Minibinder variants against an HTH arsR-type domain-containing protein

A glycine, the one residue with no side chain, sits in a short loop between two helices of the target, an HTH arsR-type domain-containing protein from Bacillota. Charged residues lie near this loop, and the site continues across a hydrophobic patch of phenylalanine, leucine and isoleucine.

Target sequence: MNETEILETLVEEFKALGDKTRLRIISLIRNQELCVCDLTEVLEISQPGVSQHMRRLRQSGLVKERRGGQWTYYSLNDENPFMEIILPLIPVIQEDEKRLQEFREGKEKARRMLNEC

Starting minibinder, 67 residues: SITAEEFEARFEAIRDSDMAEFARQLIQEGAEEAGYELTEEEMQAMVRLFVPMFKAVYLKILAAMQQ

Here is the predicted structure of the unmutated complex.
């Protein structure tokens, strides 16, 4: 890979992180795969808003997505060496983690009744 | 032409304010794209996060050049 390609890739990767919502997303999915509903709940943004952020993160090679039935799931691209370098510098956001845990506990109870994601 | 040692020395001579201005530009572009306004406090917090990331990535590139 030549120097021009390296610089262009780095610029796109840093631009993808130049948004506080996208930084929160990276922090939330660092150790786990999350579905689109988890992200809409914790971030308090619409599903199209989540999709737009995830598209920018995916286009820059920072996240991966997969389909599981009707739902889209997101994880970090852990094969990207840029992520290995910068991830330790991104803080864990305790308020987001607490909301996620509370949402998942409620979803698990509802899932037993409604079979949701 | 430029050795990895010379490159590292020039990088360490670059003031944090130069990196902070570059980080501010990238963060501002992201906020405008997302339709957000950032307070100065929020901007400074993001800049403080980005400068170490720039340095960490740069040092990894320098180490690779040593090979």

The binder meets the site mainly through its second and third helices. Each round makes a substitution in the working design, meaning the best variant so far. All structures and binding outcomes here are a computer model's predictions, and none has been measured.

1. Q: Binder A31, in helix 2, just grazes the target's loop glycine, G18. Would the A31S variant be expected to bind less well than the starting design? A: No, it is predicted to bind far better, and it becomes the working design. The serine hydrogen-bonds to the G18 backbone through both its hydroxyl and its own backbone. Nearby, binder L26 gains contact with target F14, binder E29 meets target K15, and the backbone of binder G30 bonds to target R22. A small polar side chain probably anchors the helix while letting it lie close to the loop.

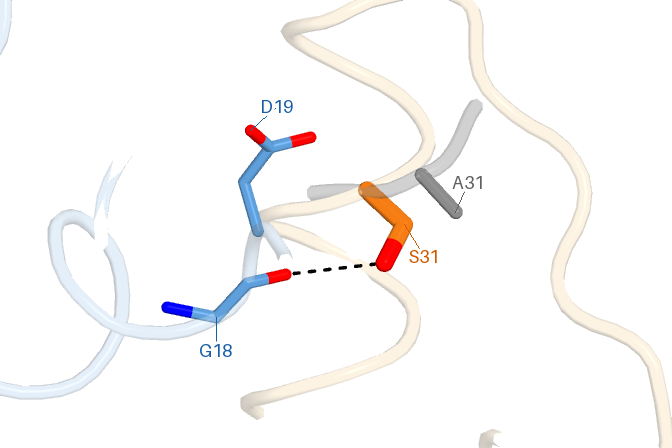
A31S beside target G18 and D19, with the old side chain in gray, the new one in orange and target residues in blue. Throughout, dashed lines are the polar contacts of just the one model drawn; the discussion ignores those that don't recur across predictions.

2. Q: Binder V57, in helix 3, rests against target L10, F14 and F82. Is the V57L variant modelled as a stronger or weaker binder than the working design? A: Weaker, so valine stays. Leucine keeps those partners and adds target I85 and I86. The extra contacts do not explain the loss, though a longer side chain may crowd a space that valine already fills.

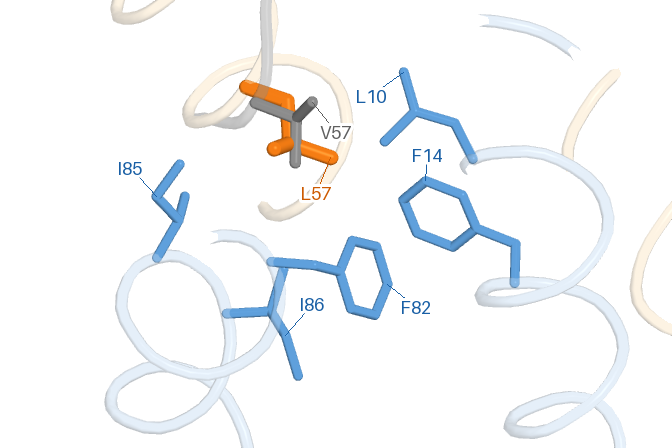
V57L among target L10, F14, F82, I85 and I86.

3. Q: Binder S31, in helix 2, hydrogen-bonds to the backbone of target G18. Is S31Y predicted to strengthen or weaken binding? A: To weaken it greatly, and serine is kept. Tyrosine lies against target G18 and D19 without serine's hydrogen bonds. Helix 3 picks up some contacts, but binder L26 leaves target F14, binder G30 loses target R22, and the salt bridge from binder E42 to target K20 breaks. The ring probably wedges helix 2 away from the loop.

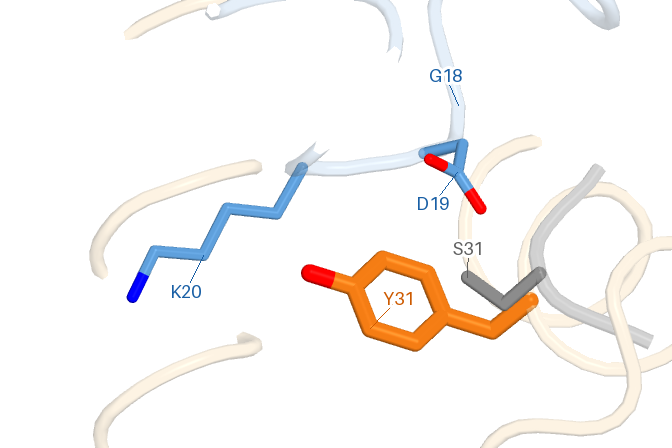
S31Y with target G18, D19 and K20.

4. Q: S31E puts an acidic side chain in place of the same binder serine, the partner of target G18. Would this variant be expected to bind less well than the working design? A: Yes, less well, and it is set aside. Glutamate only skims G18, and the bond from binder G30 to target R22 disappears. Binder Y36 gains a hydrogen bond to target D19, apparently too little to make up for serine's close fit against the backbone.

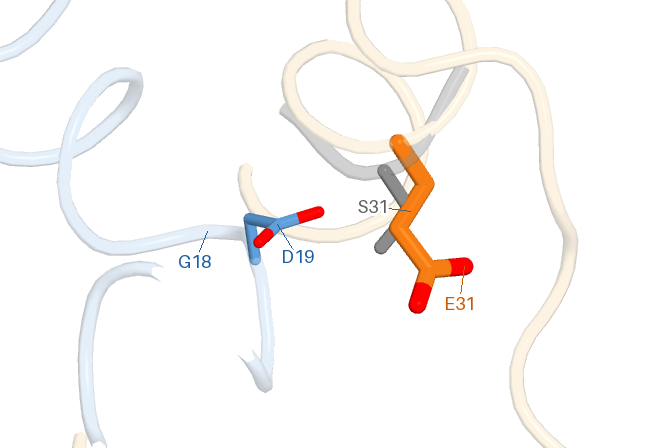
S31E next to target G18 and D19.

5. Q: S31L trades that helix 2 serine, bonded to target G18, for a hydrophobic residue. Is the variant a stronger or weaker binder in the prediction? A: Far weaker, so serine remains. The model cannot place this binder reliably, leaving no contacts to interpret. Since aromatic, acidic and aliphatic replacements all fall short, the position probably has little room for anything larger than serine.

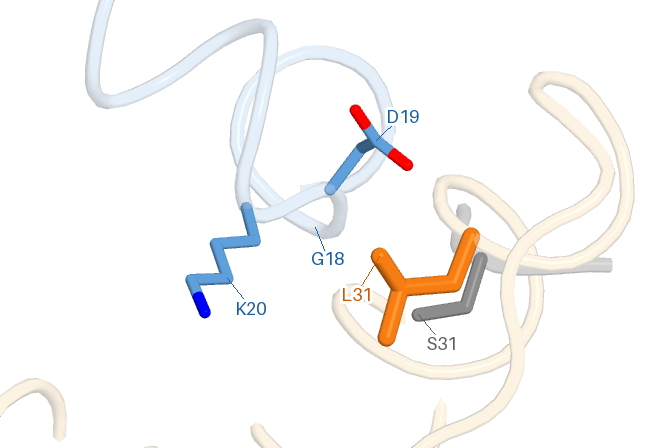
S31L laid onto the earlier design's pose, with target G18, D19 and K20.

6. Q: Binder M53, in helix 3, nestles against target F14, I86 and L89. Is M53G predicted to strengthen or weaken binding? A: To weaken it sharply, and methionine is retained. No dependable arrangement of the complex emerges. Glycine removes the side chain that spans these hydrophobic residues and also tends to loosen helices, and either effect could account for the loss.

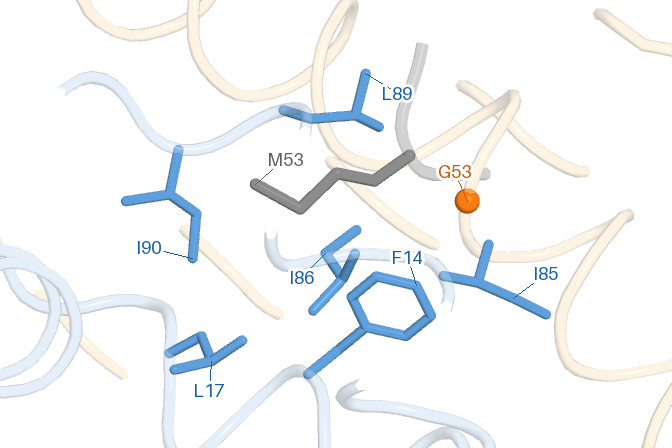
M53G with target F14, L17, I85, I86, L89 and I90.

7. Q: Binder A56, in helix 3, lightly brushes target I85 and L89. Would the A56Y variant be expected to bind less well than the working design? A: Yes, far less well, so it is dropped. The binder's position on the target becomes uncertain, and contacts offer no explanation. One possibility is that a rigid ring cannot be accommodated at this edge of the hydrophobic patch.

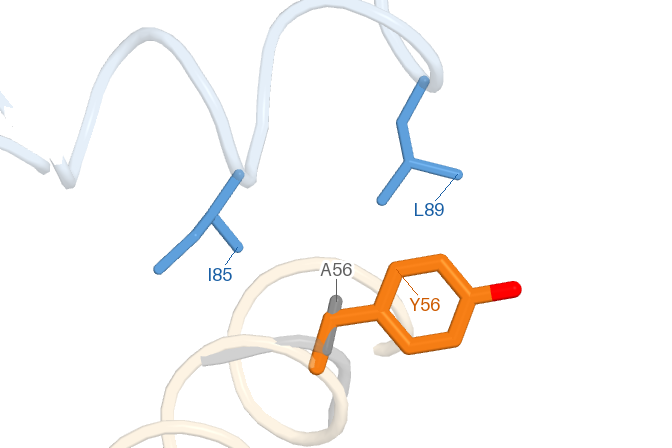
A56Y beside target I85 and L89.

8. Q: Binder M19, in helix 2, has no consistent contact with the target. Is the M19L variant computed to be a stronger or weaker binder? A: Far stronger, and M19L joins A31S in the working design. Leucine makes no regular target contact either, so the interface does not explain the gain. Being less flexible than methionine and well suited to helices, it may steady the binder's own fold.

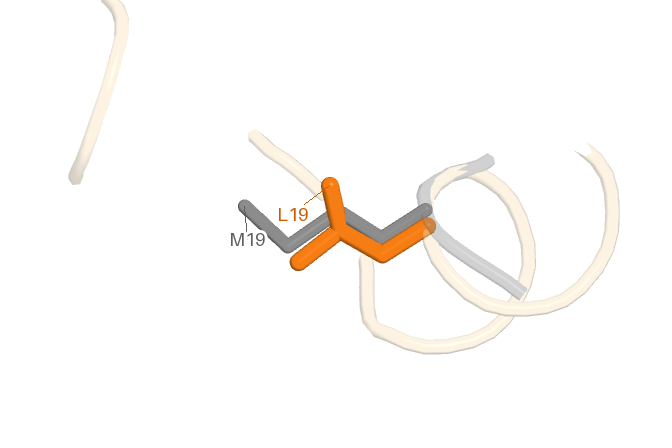
M19L, with no target residue close enough to be drawn.

9. Q: Binder I27, in helix 2, makes only glancing contact with target G18. Is I27Y predicted to strengthen or weaken binding? A: To weaken it greatly, so isoleucine stays. Tyrosine presses on G18, and although contacts appear elsewhere, the backbone-to-backbone bond between binder S31 and G18 is lost. Binder E29 and G30 also part from target K15 and R22, respectively. As at position 31, bulk facing the glycine seems to hold helix 2 off the target.

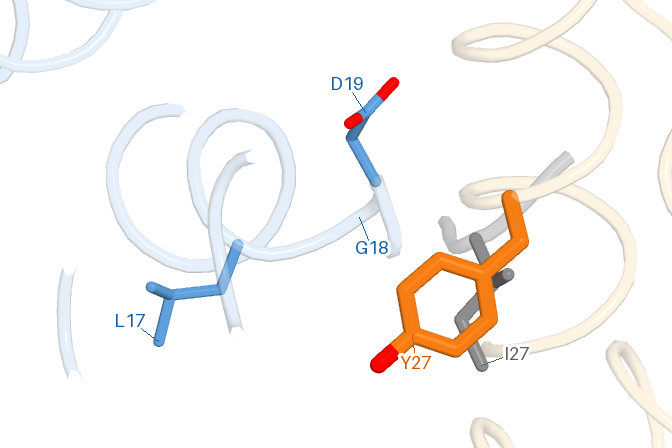
I27Y near target L17, G18 and D19.

10. Q: A56T replaces the binder's helix 3 alanine, which just reaches target I85 and L89. Would the variant be expected to bind less well than the working design? A: Yes, far less well, and alanine is kept. Threonine settles against I85, while binder E29 loses its packing with target K15. These modest shifts hardly explain so large a drop. Threonine branches right next to the backbone, which may strain the helix or its fit to the target.

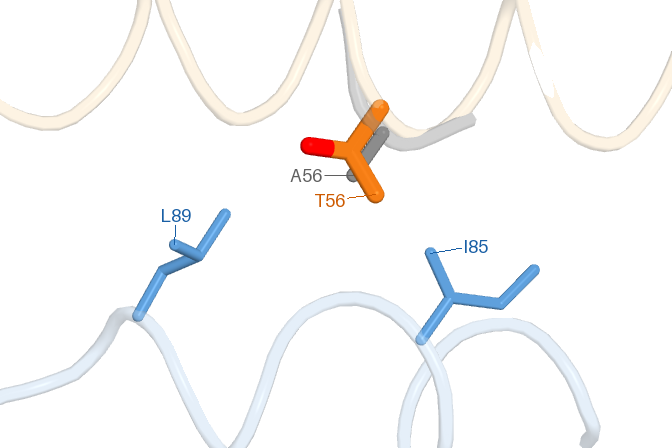
A56T alongside target I85 and L89.

11. Q: Binder Y36, in the loop between helices 2 and 3, has only slight contact with target D19. Is the Y36E variant modelled as a stronger or weaker binder? A: Stronger, and Y36E is carried forward. Glutamate hydrogen-bonds to target T21 and lies along target K20. Binder L38 and M46 also gain contact with K20, and binder F50 with target G18. The new bond and closer packing probably outweigh the cost of bringing a negative charge near the acidic D19.

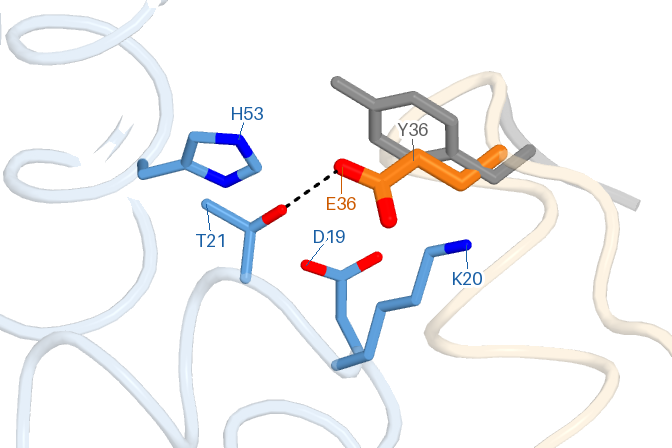
Y36E with target D19, K20, T21 and H53.

12. Q: Binder V57, in helix 3, still sits against target L10, F14 and F82. Is V57F predicted to strengthen or weaken binding? A: To weaken it, leaving the working design unchanged. Phenylalanine keeps L10 and F82 but exchanges F14 for target I85, and binder F50 loses target G18. Together with V57L, this suggests that the spot suits a compact hydrophobic side chain better than a large one.

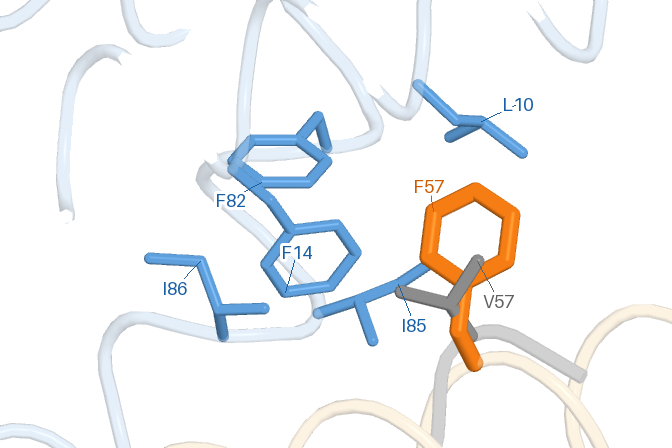
V57F among target L10, F14, F82, I85 and I86.

13. Q: Binder K60, in helix 3, leans on target I85. Would the K60H variant be expected to bind less well than the working design? A: No, about as well, and lysine stays. Histidine touches I85 too, and the loss of contact between binder F50 and target G18 has no evident cost here. The position probably supplies some surface for I85, with lysine's charge mattering little.

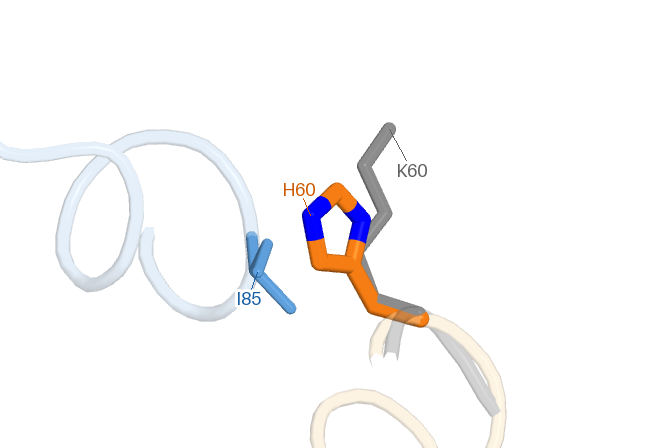
K60H next to target I85.

14. Q: Binder R15, in the loop before helix 2, makes no lasting contact with the target. Is the R15P variant a stronger or weaker binder in the prediction? A: Stronger, so R15P enters the working design. Proline also stays clear of the target, and contacts give no reason for the improvement. Its ring restricts the backbone, which might hold the loop in a shape that positions the helices well.

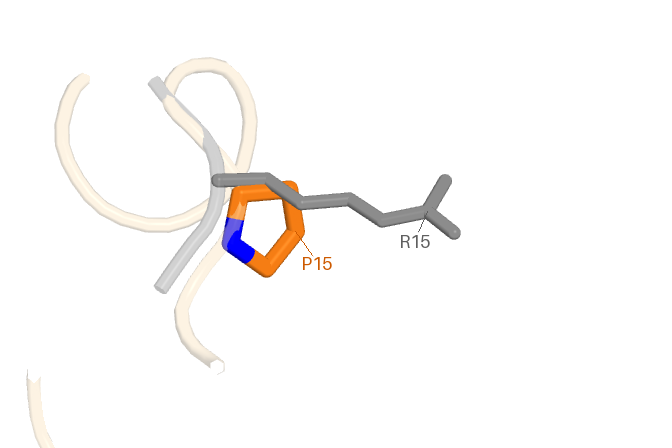
R15P, with no target residue near enough to appear.

15. Q: Binder A56, in helix 3, remains at the fringe of target I85 and L89. Is A56M predicted to strengthen or weaken binding? A: Neither; predicted binding stays about the same, and alanine is retained. Methionine touches these residues just as lightly. Size alone therefore cannot explain the tyrosine and threonine results. A flexible, unbranched chain that favors helices can probably turn aside where those side chains cannot.

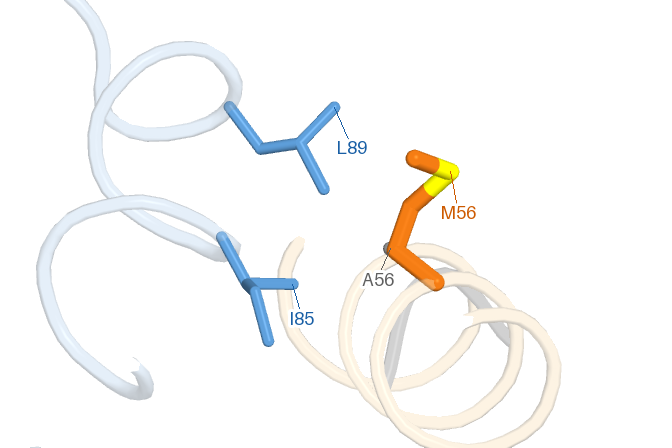
A56M beside target I85 and L89.

16. Q: Binder L38, in the loop leading to helix 3, lies against target K20. Would the L38Y variant be expected to bind less well than the working design? A: Yes, less well, so leucine stays. Tyrosine keeps the contact and adds a hydrogen bond to the K20 backbone. However, binder S31 loses its side-chain bond to target G18, binder E36 its bond to target T21, and binder M46 its contact with target L23. Making room for the ring seems to disturb more useful interactions nearby.

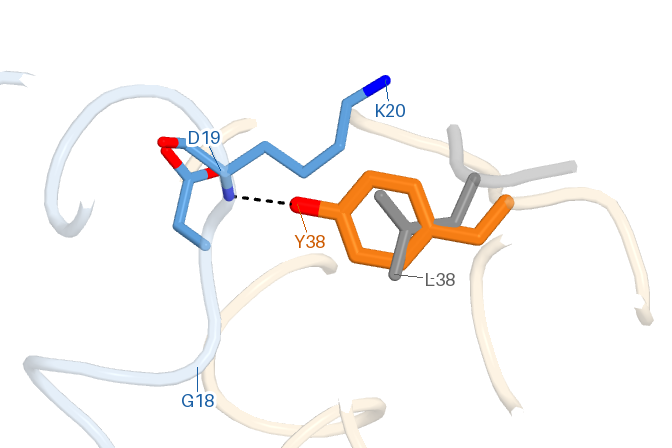
L38Y with target G18, D19 and K20.

17. Q: Binder E29, in helix 2, rests along target K15 and forms a salt bridge with it. Is the E29D variant computed to be a stronger or weaker binder? A: Neither; it is about on par with the working design, which keeps glutamate. Aspartate preserves both the packing and the salt bridge, suggesting that the flexible lysine can reach an acid of either length.

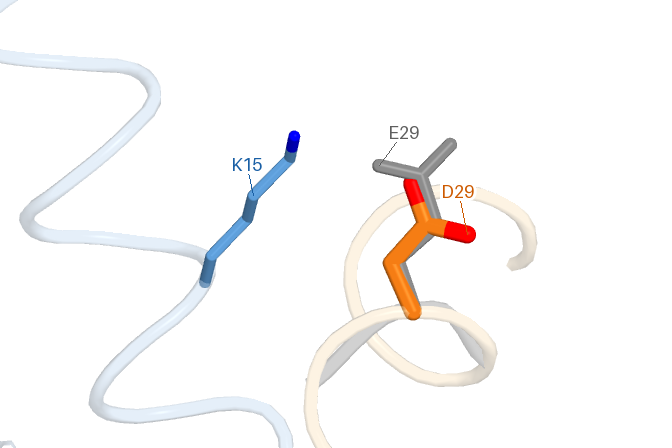
E29D facing target K15.

The best design overall is R15P/M19L/A31S/Y36E. It is predicted to bind far better than the starting design, and its interface is modelled with confidence.

Final sequence: SITAEEFEARFEAIPDSDLAEFARQLIQEGSEEAGEELTEEEMQAMVRLFVPMFKAVYLKILAAMQQ

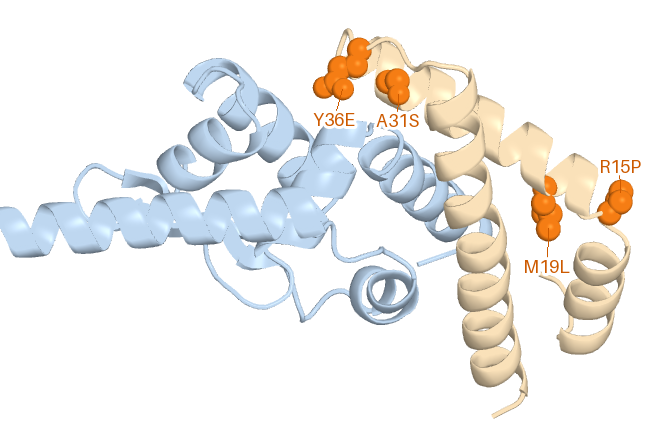
The whole final complex, with the target in pale blue, the binder in pale orange and the side chains that differ from the start as orange spheres.

Against this target, the predictions favor a binder that lies close to the backbone of the G18 loop. Serine at binder position 31 does this best of the residues tried, probably because it is both small and able to hydrogen-bond. Larger residues there are disfavored, as is tyrosine at binder position 27 or 38. Around the loop, the favored design offers acidic side chains: binder E36 hydrogen-bonds to target T21, and binder E29, E33 and E42 pair with target K15, R56 and K20, respectively. Aspartate serves about equally well at 29.

On the target's hydrophobic patch around F14, the predictions favor keeping the long side chain of binder M53 and the compact one of V57. Binder L26, F50 and F54 also cover F14, though they were not varied. Glycine at 53 and leucine or phenylalanine at 57 are best avoided. At the edge of the patch, binder position 56 accepts alanine or methionine but not threonine or tyrosine, while 60 takes lysine or histidine. Away from the interface, the predictions favor proline at binder position 15 and leucine at 19, possibly because they help the binder hold its shape.